# Interface mutations in a minibinder against restriction endonuclease subunit S

The target is bacterial restriction endonuclease subunit S, possibly a single domain of it: MEYKKFTALFTDVTKIGTKIPKDEYLTTGKNIIIDQGKDSIAGYTDRQKGIFEEVPVIVFGDHTRIVKYIDKPFFLGADGVKVLKSKEKESNYKYLYYALKAAHIPNTGYNRHFKWLKQINMNYPDLNEQKNIVDILDSLTRIIKVRQKELAFFDKLIKARFVEMFGDPISNKKSLNFKNKLATGLK

The starting binder is: MELEDLVIIVRDAFKNKGNNSPEAIRLINEFMKKMEKKEDKDDDDEDDEEREFYQFLFRFAYELRKRQ

A model of the two together, with the target as the first chain:
């Protein structure tokens, strides 16, 4: 496997972005806001001036270790967002996303983690191999998302049917373990 | 959704394409054995489990990358 240092592949361009205060987030709007939280979009703004346009980029959450692939113009949210551009002349940002998401970064709790990222080496094969890897990973993640939606739908349907037949499980403490028993039974 | 369920989804997608790569099968089995040992880990964080799953997916895709 060919490797390159994180610092050889990425530059931190966070300072170019414009941060939006949390009390200004809209639930709908013209432009998206990206922060370090688990939601892919943290909120919206109708602001246009200062929008970050040099996409795609990778966003890394300094405190959360969450990695995002962003391919639309955006604004920055809360502190702790790191915006990363590739230093390579030609880049596959989907590959960089998957490789960074798979990187081993120590979990040190609510602390800054970007310093650990600067010490790692990343798998970096040629662009043709990167494309093949991305095609496989995109296909697999698409299948996984479909199955997760199906399972979430069935869980919601089962809970609704259970409440209809037996009453609310939260108000009936002794029946709360049904979901855990089903998951354990898969082993 | 448990990590074991996700690996089963990957295995089934692999089988449905008719692929019988011994290396891919070995990676699936290796990861399943690793997940059986998670009770020994100090780490209760779902982020670490998700990261391990993506490490598995990445290695898996790497083994398959040269199949047309």
């Amino acid at each position: 496997m060919e490797y390159k240092k994180f610092t050889a592949l990425f530059t931190d361009v966070t300072k170019i972005g414009t941060k939006i205060p949390k009390d200004e987030y809209l639930t709908t709007g013209k432009n998206i806001i990206i922060d370090q939280g688990k939601d892919s979009i943290a909120g919206y703004t109708d602001r246009q001036k200062g929008i970050f346009e040099e996409v795609p980029v990778i966003v890394f959450g300094d405190h959360t270790r969450i990695v995002k692939y962003i391919d639309k113009p955006f604004f920055l949210g809360a502190d702790g967002v790191k915006v990363l551009k590739s230093k390579e002349k030609e880049s596959n940002y989907k590959y960089l996303y998957y490789a960074l998401k798979a990187a081993h970064i120590p979990n040190t709790g609510y602390n800054r983690h970007f310093k650990w990222l600067k010490q790692i080496n990343m798998n970096y094969p040629d662009l043709n191999e990167q494309k093949n890897i991305v095609d496989i990973l995109d296909s697999l993640t698409r299948i996984i998302k479909v199955r997760q939606k199906e399972l979430a739908f069935f869980d919601k349907l089962i809970k609704a049917r259970f409440v209809e037949m037996f009453g609310d499980p939260i108000s009936n403490k002794k029946s709360l373990n049904f979901k855990n028993k089903l998951a354990t039974g898969l082993k | 959704m448990e990590l074991e369920d996700l690996v089963i989804i990957v295995r089934d997608a692999f089988k449905n394409k008719g692929n019988n790569s011994p290396e891919a099968i070995r990676l699936i089995n290796e990861f399943m054995k690793k997940m059986e040992k998670k009770e020994d880990k100090d780490d209760d964080d779902e982020d670490d489990e998700e990261r391990e799953f993506y490490q598995f997916l990445f290695r898996f895709a790497y083994e398959l990358r040269k199949r047309q």

All structures and binding outcomes described here come from computation, and none has been measured experimentally.

## The first half of helix 3

The first trial, D48Q, replaces a binder aspartate in helix 3 that forms a salt bridge with target R65. The takeaway for D48Q is that predicted binding holds steady. Glutamine hydrogen-bonds to the same arginine, suggesting that a neutral polar partner suffices. The starting design remains the template, the best design so far on which each mutation is made.

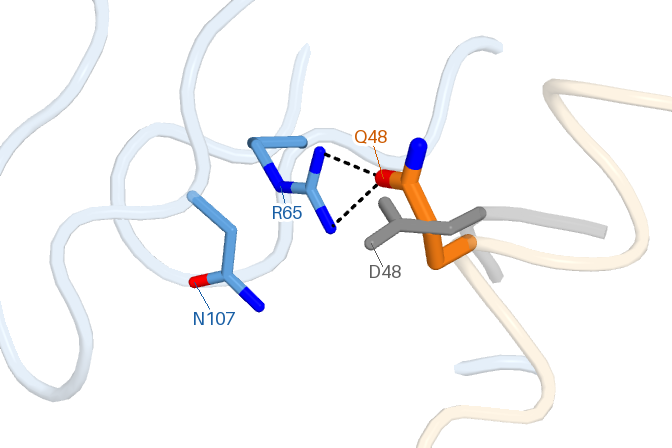
D48Q beside target R65 and N107, with the old side chain gray, the new one orange and target residues blue. Each close-up shows one of several predicted models, with close polar atoms joined by dashes; some don't hold up in repeat predictions, and the text doesn't count them.

Y54N replaces a helix 3 tyrosine that rests against target K101. Carrying Y54N, the binder is predicted to attach more firmly. Asparagine keeps that contact, and binder K66 gains a salt bridge with target E129. The ring appears dispensable, although the benefit may arise partly from the distant charge pair. Y54N enters the template.

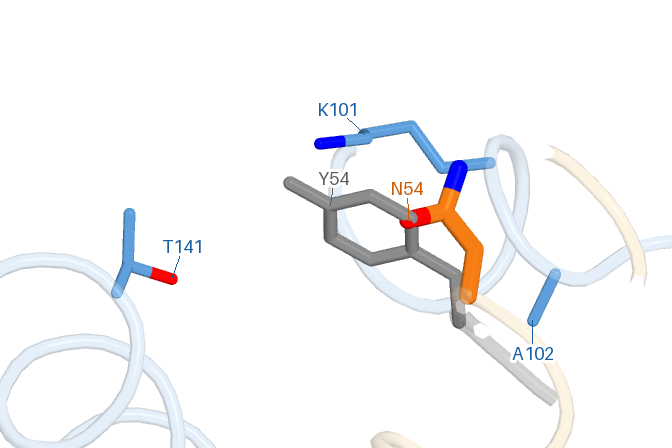
Y54N with target K101, A102 and T141.

## The face of helix 1

K17D reverses the charge of a binder lysine that hydrogen-bonds to target S139. The K17D form is expected to grip the target about as tightly. Aspartate finds no lasting partner, and binder M1 leaves target R147, so these contacts probably contribute little. The template keeps K17.

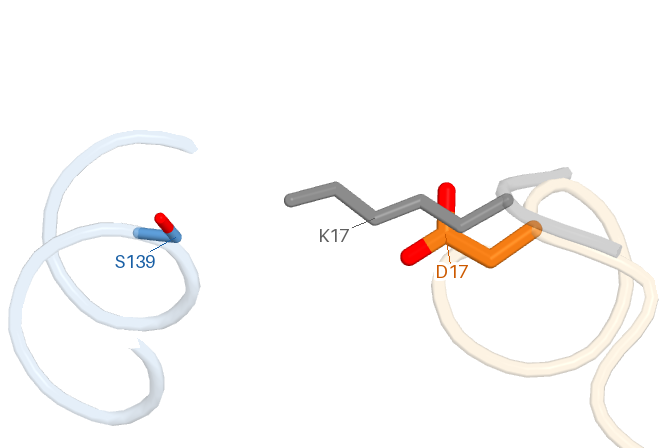
K17D with target S139.

A13D replaces a binder alanine that only grazes target L140 and I143. For A13D, computed binding improves. Aspartate packs against I143, so its greater reach may help, and its charge may suit a target helix bearing basic residues such as R147, although no salt bridge appears. A13D joins Y54N in the template.

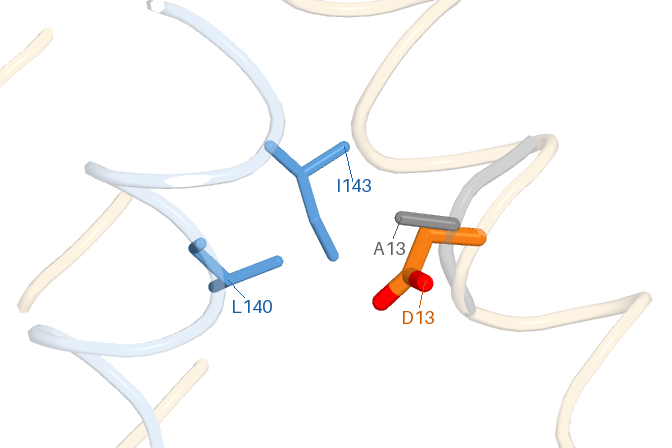
A13D with target L140 and I143.

V10L enlarges a binder valine that lies against target L140. With V10L, the binder is expected to attach less firmly. Leucine reaches both L140 and I144, and some packing appears elsewhere, but binder K17, Y62 and R65 lose contacts with target S139, I133 and N132, respectively. The extra bulk may disturb how the helices sit, and V10 is retained.

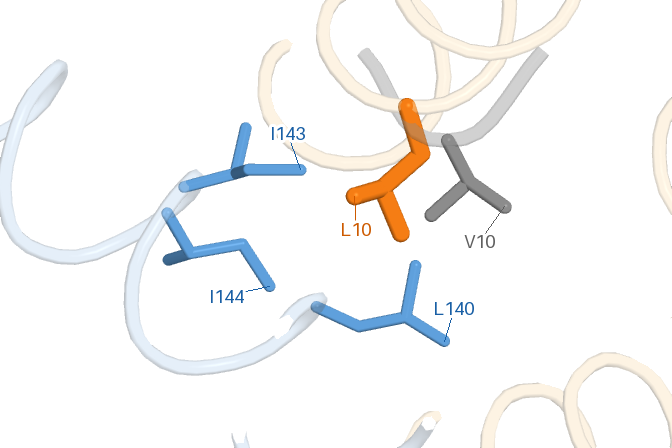
V10L with target L140, I143 and I144.

L6K puts a charge in place of a binder leucine that lightly brushes target I144 and Q148. The L6K form is predicted to grip far less tightly. Lysine holds no stable contact and the binder shifts: its F14 meets target L140, but its M1 loses target Q148 and L151, and its I9 loses target R147. Leucine may help seat helix 1 against a nonpolar surface that accommodates charge poorly. The template keeps L6.

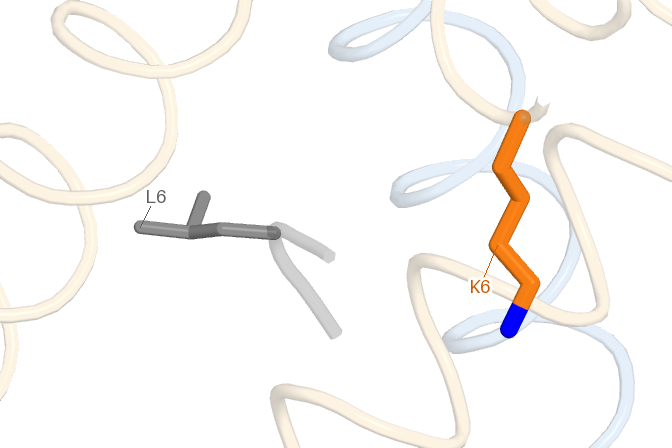
L6K, with the old binder overlaid on the new pose and no target residue near enough to draw.

## Helix 3 and the C-terminal loop

Q55I replaces a binder glutamine that packs against target A102 and H104 and hydrogen-bonds to both, through the backbone in the case of A102. The takeaway for Q55I is that modelled binding is about unchanged. Isoleucine preserves the packing but cannot form those bonds, and binder R51 loses its bonds to the target backbone at R65, K101 and A103. Nonpolar contact may offset these losses. The mutation is not adopted.

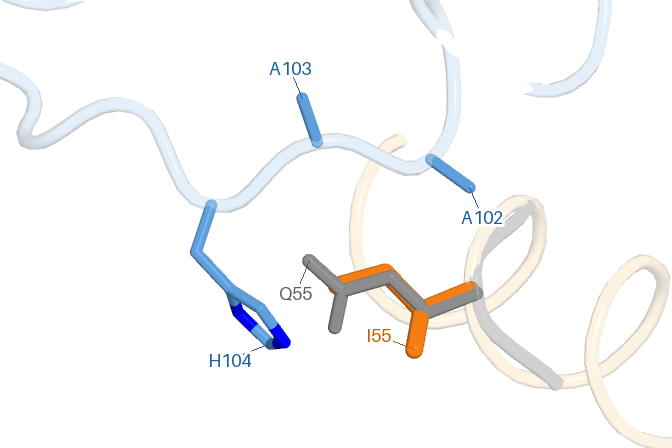
Q55I with target A102, A103 and H104.

Q55N shortens the same glutamine while keeping its amide. Carrying Q55N, the binder is predicted to attach with similar firmness. Asparagine retains the packing and backbone bond at target A102 but no longer reaches H104, which therefore seems a dispensable partner. Q55 stays.

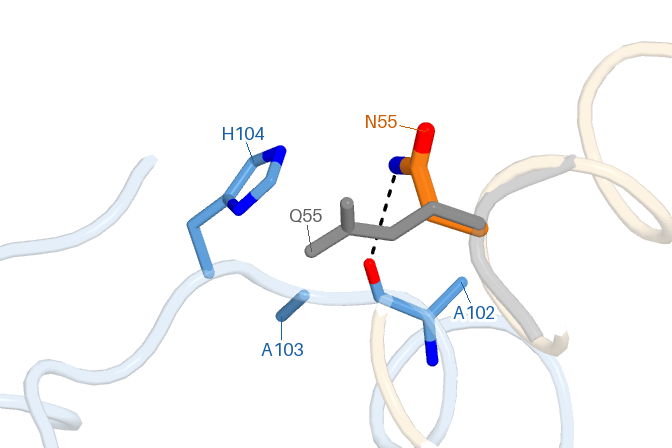
Q55N with target A102, A103 and H104.

A61I introduces a branched side chain where a binder alanine sits against target I136 and L137. The A61I form is expected to grip much less tightly. No reliable bound arrangement emerges, so its contacts cannot be read. Alanine probably allows a close approach that leaves no room for isoleucine, and the template keeps it.

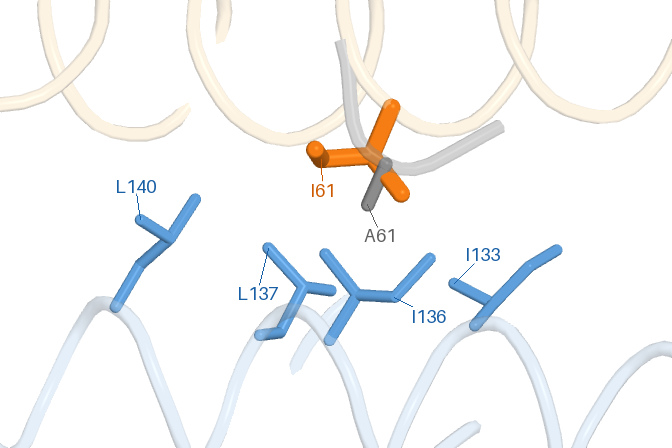
A61I with target I133, I136, L137 and L140.

R65P alters the binder's C-terminal loop, where R65 packs against target E129 and I133, forms a salt bridge with E129 and hydrogen-bonds through its backbone to N132. For R65P, predicted binding deteriorates sharply. Proline makes no persistent target contact. It lacks both the positive charge and a backbone NH, and it restricts the chain, any of which could explain the loss. The arginine is retained.

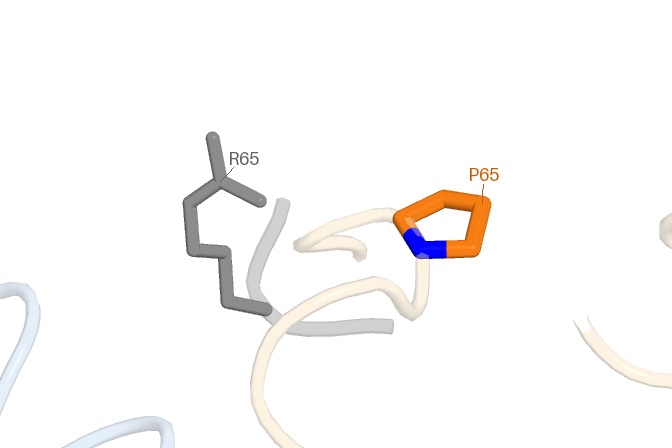
R65P, with the old binder superposed on the new pose and no target residue close enough to show.

R67Q neutralizes a nearby binder arginine that has no regular partner on the target. With R67Q, the binder is expected to attach about as firmly. Glutamine is likewise unengaged, which probably explains the tolerance. Elsewhere, contacts are both gained and lost, the losses including the salt bridge from binder K66 to target E129. The template is unchanged.

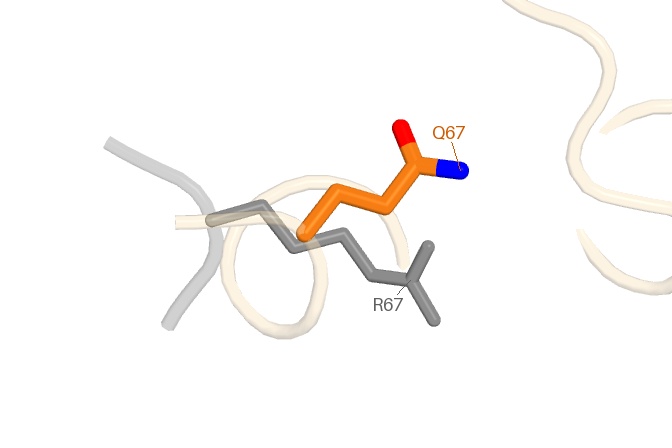
R67Q, with no target residue within drawing distance.

## Helix 1 near target I143 and R147

D13R reverses the charge of the binder aspartate introduced earlier, which rests on target I143. The D13R form is predicted to grip far less tightly. Arginine still touches I143, while binder K17 loses its bond to target S139. Since K17D sheds that bond without evident cost, the contacts do not explain the drop; excess bulk or repulsion from the target's basic residues may. D13 stays.

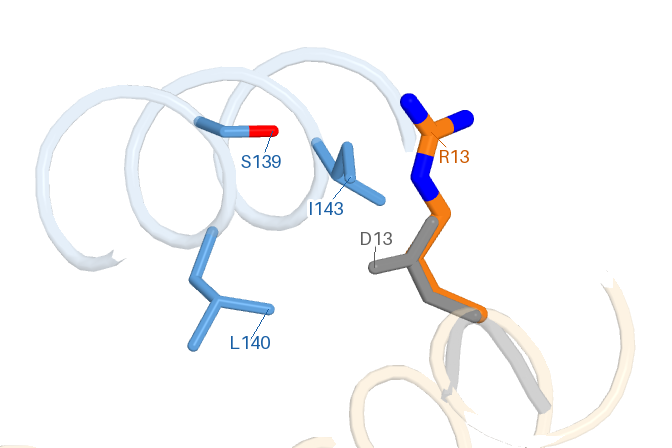
D13R with target S139, L140 and I143.

I9V trims a binder isoleucine that leans on target R147. The takeaway for I9V is that computed binding holds steady. Valine contacts target I143, I144 and R147, while binder Q55 loses its hydrogen bond to target H104. Either branched hydrophobic residue seems to cover this patch adequately, and the template keeps I9.

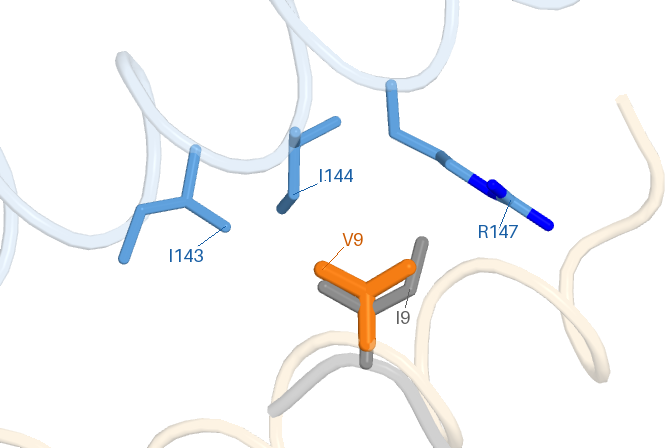
I9V with target I143, I144 and R147.

## Polar rim and hydrophobic center

D48E lengthens the binder aspartate that, in the current template, pairs with target R65 and hydrogen-bonds to N107. Carrying D48E, the binder is predicted to attach with roughly equal firmness. Glutamate keeps only the salt bridge; binder R51 loses its bonds to the backbone of target K101 and A103, and binder N54 leaves K101. Together with D48Q, this suggests a forgiving polar site. D48 remains.

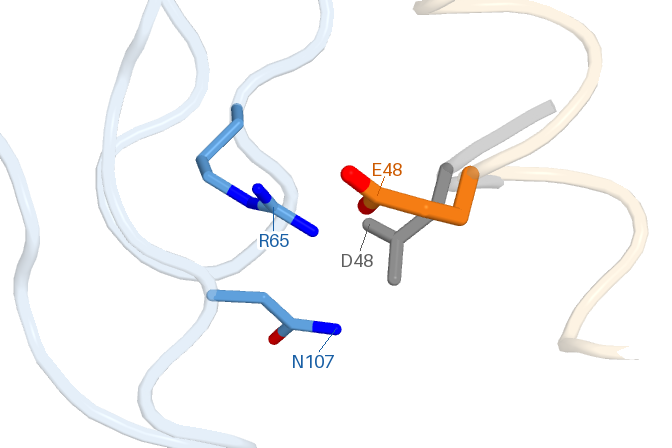
D48E with target R65 and N107.

F60Y adds a hydroxyl to a ring in binder helix 3 that lies against target L140. The F60Y form is expected to grip more tightly. Tyrosine keeps that contact, while binder L6, I9 and L57 gain packing against target I144, I143 and L137, respectively. Binder V10, D13 and R51 lose their respective contacts with target L140, I143 and K101. The hydroxyl has no evident partner, so the benefit may come from resettled hydrophobic packing. F60Y enters the template.

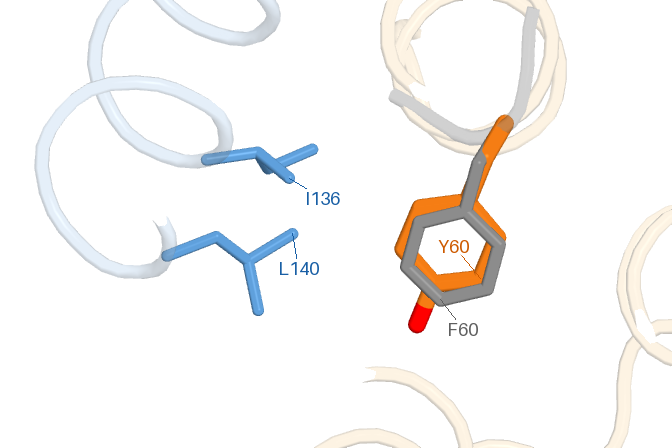
F60Y with target I136 and L140.

L6K is tried on this template, where binder L6 now packs against target I144. For L6K, modelled binding again deteriorates greatly. Lysine stays unengaged and the binder moves, its M1 losing target R147, Q148 and L151. New contacts from binder I28, R51 and Y60 do not compensate. The repeated result supports a positioning role for the leucine, which is kept.

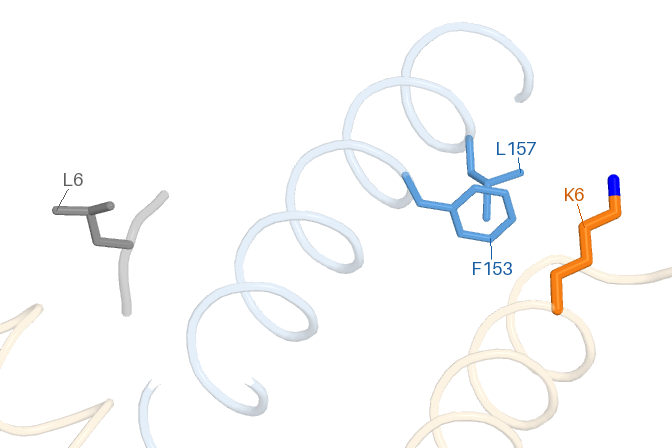
L6K with target F153 and L157, the old binder overlaid on the new pose.

## The interface as a whole

The best design combines A13D, Y54N and F60Y, has a confidently modelled interface and is predicted to bind far better than the starting binder. Its sequence is: MELEDLVIIVRDDFKNKGNNSPEAIRLINEFMKKMEKKEDKDDDDEDDEEREFNQFLFRYAYELRKRQ

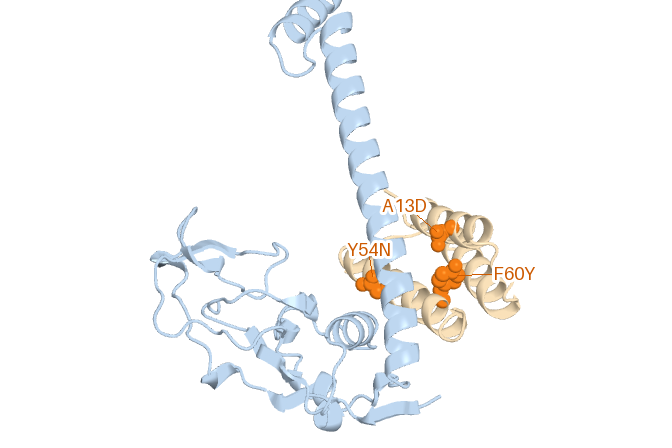
The final complex, with the target pale blue, the binder pale orange and side chains that differ from the start as orange spheres.

The predictions favor a binder that covers the target's hydrophobic stripe from I133 to L151, here with M1, L6, I9, F53, L57, Y60 and A61. Binder F58 and Y62, neither varied, extend the packing toward target Y95, Y98 and N123. Fit appears to matter more than added bulk: the favored binder residues are leucine at 6, isoleucine or valine at 9, valine at 10, tyrosine at 60 and alanine at 61.

Around this center, the predictions favor aspartate at binder position 13, asparagine at 54 and an arginine at 65 facing target E129, while positions 17, 48, 55 and 67 tolerate the mutations tried. They disfavor lysine at 6, arginine at 13, larger side chains at 10 and 61, and proline at 65.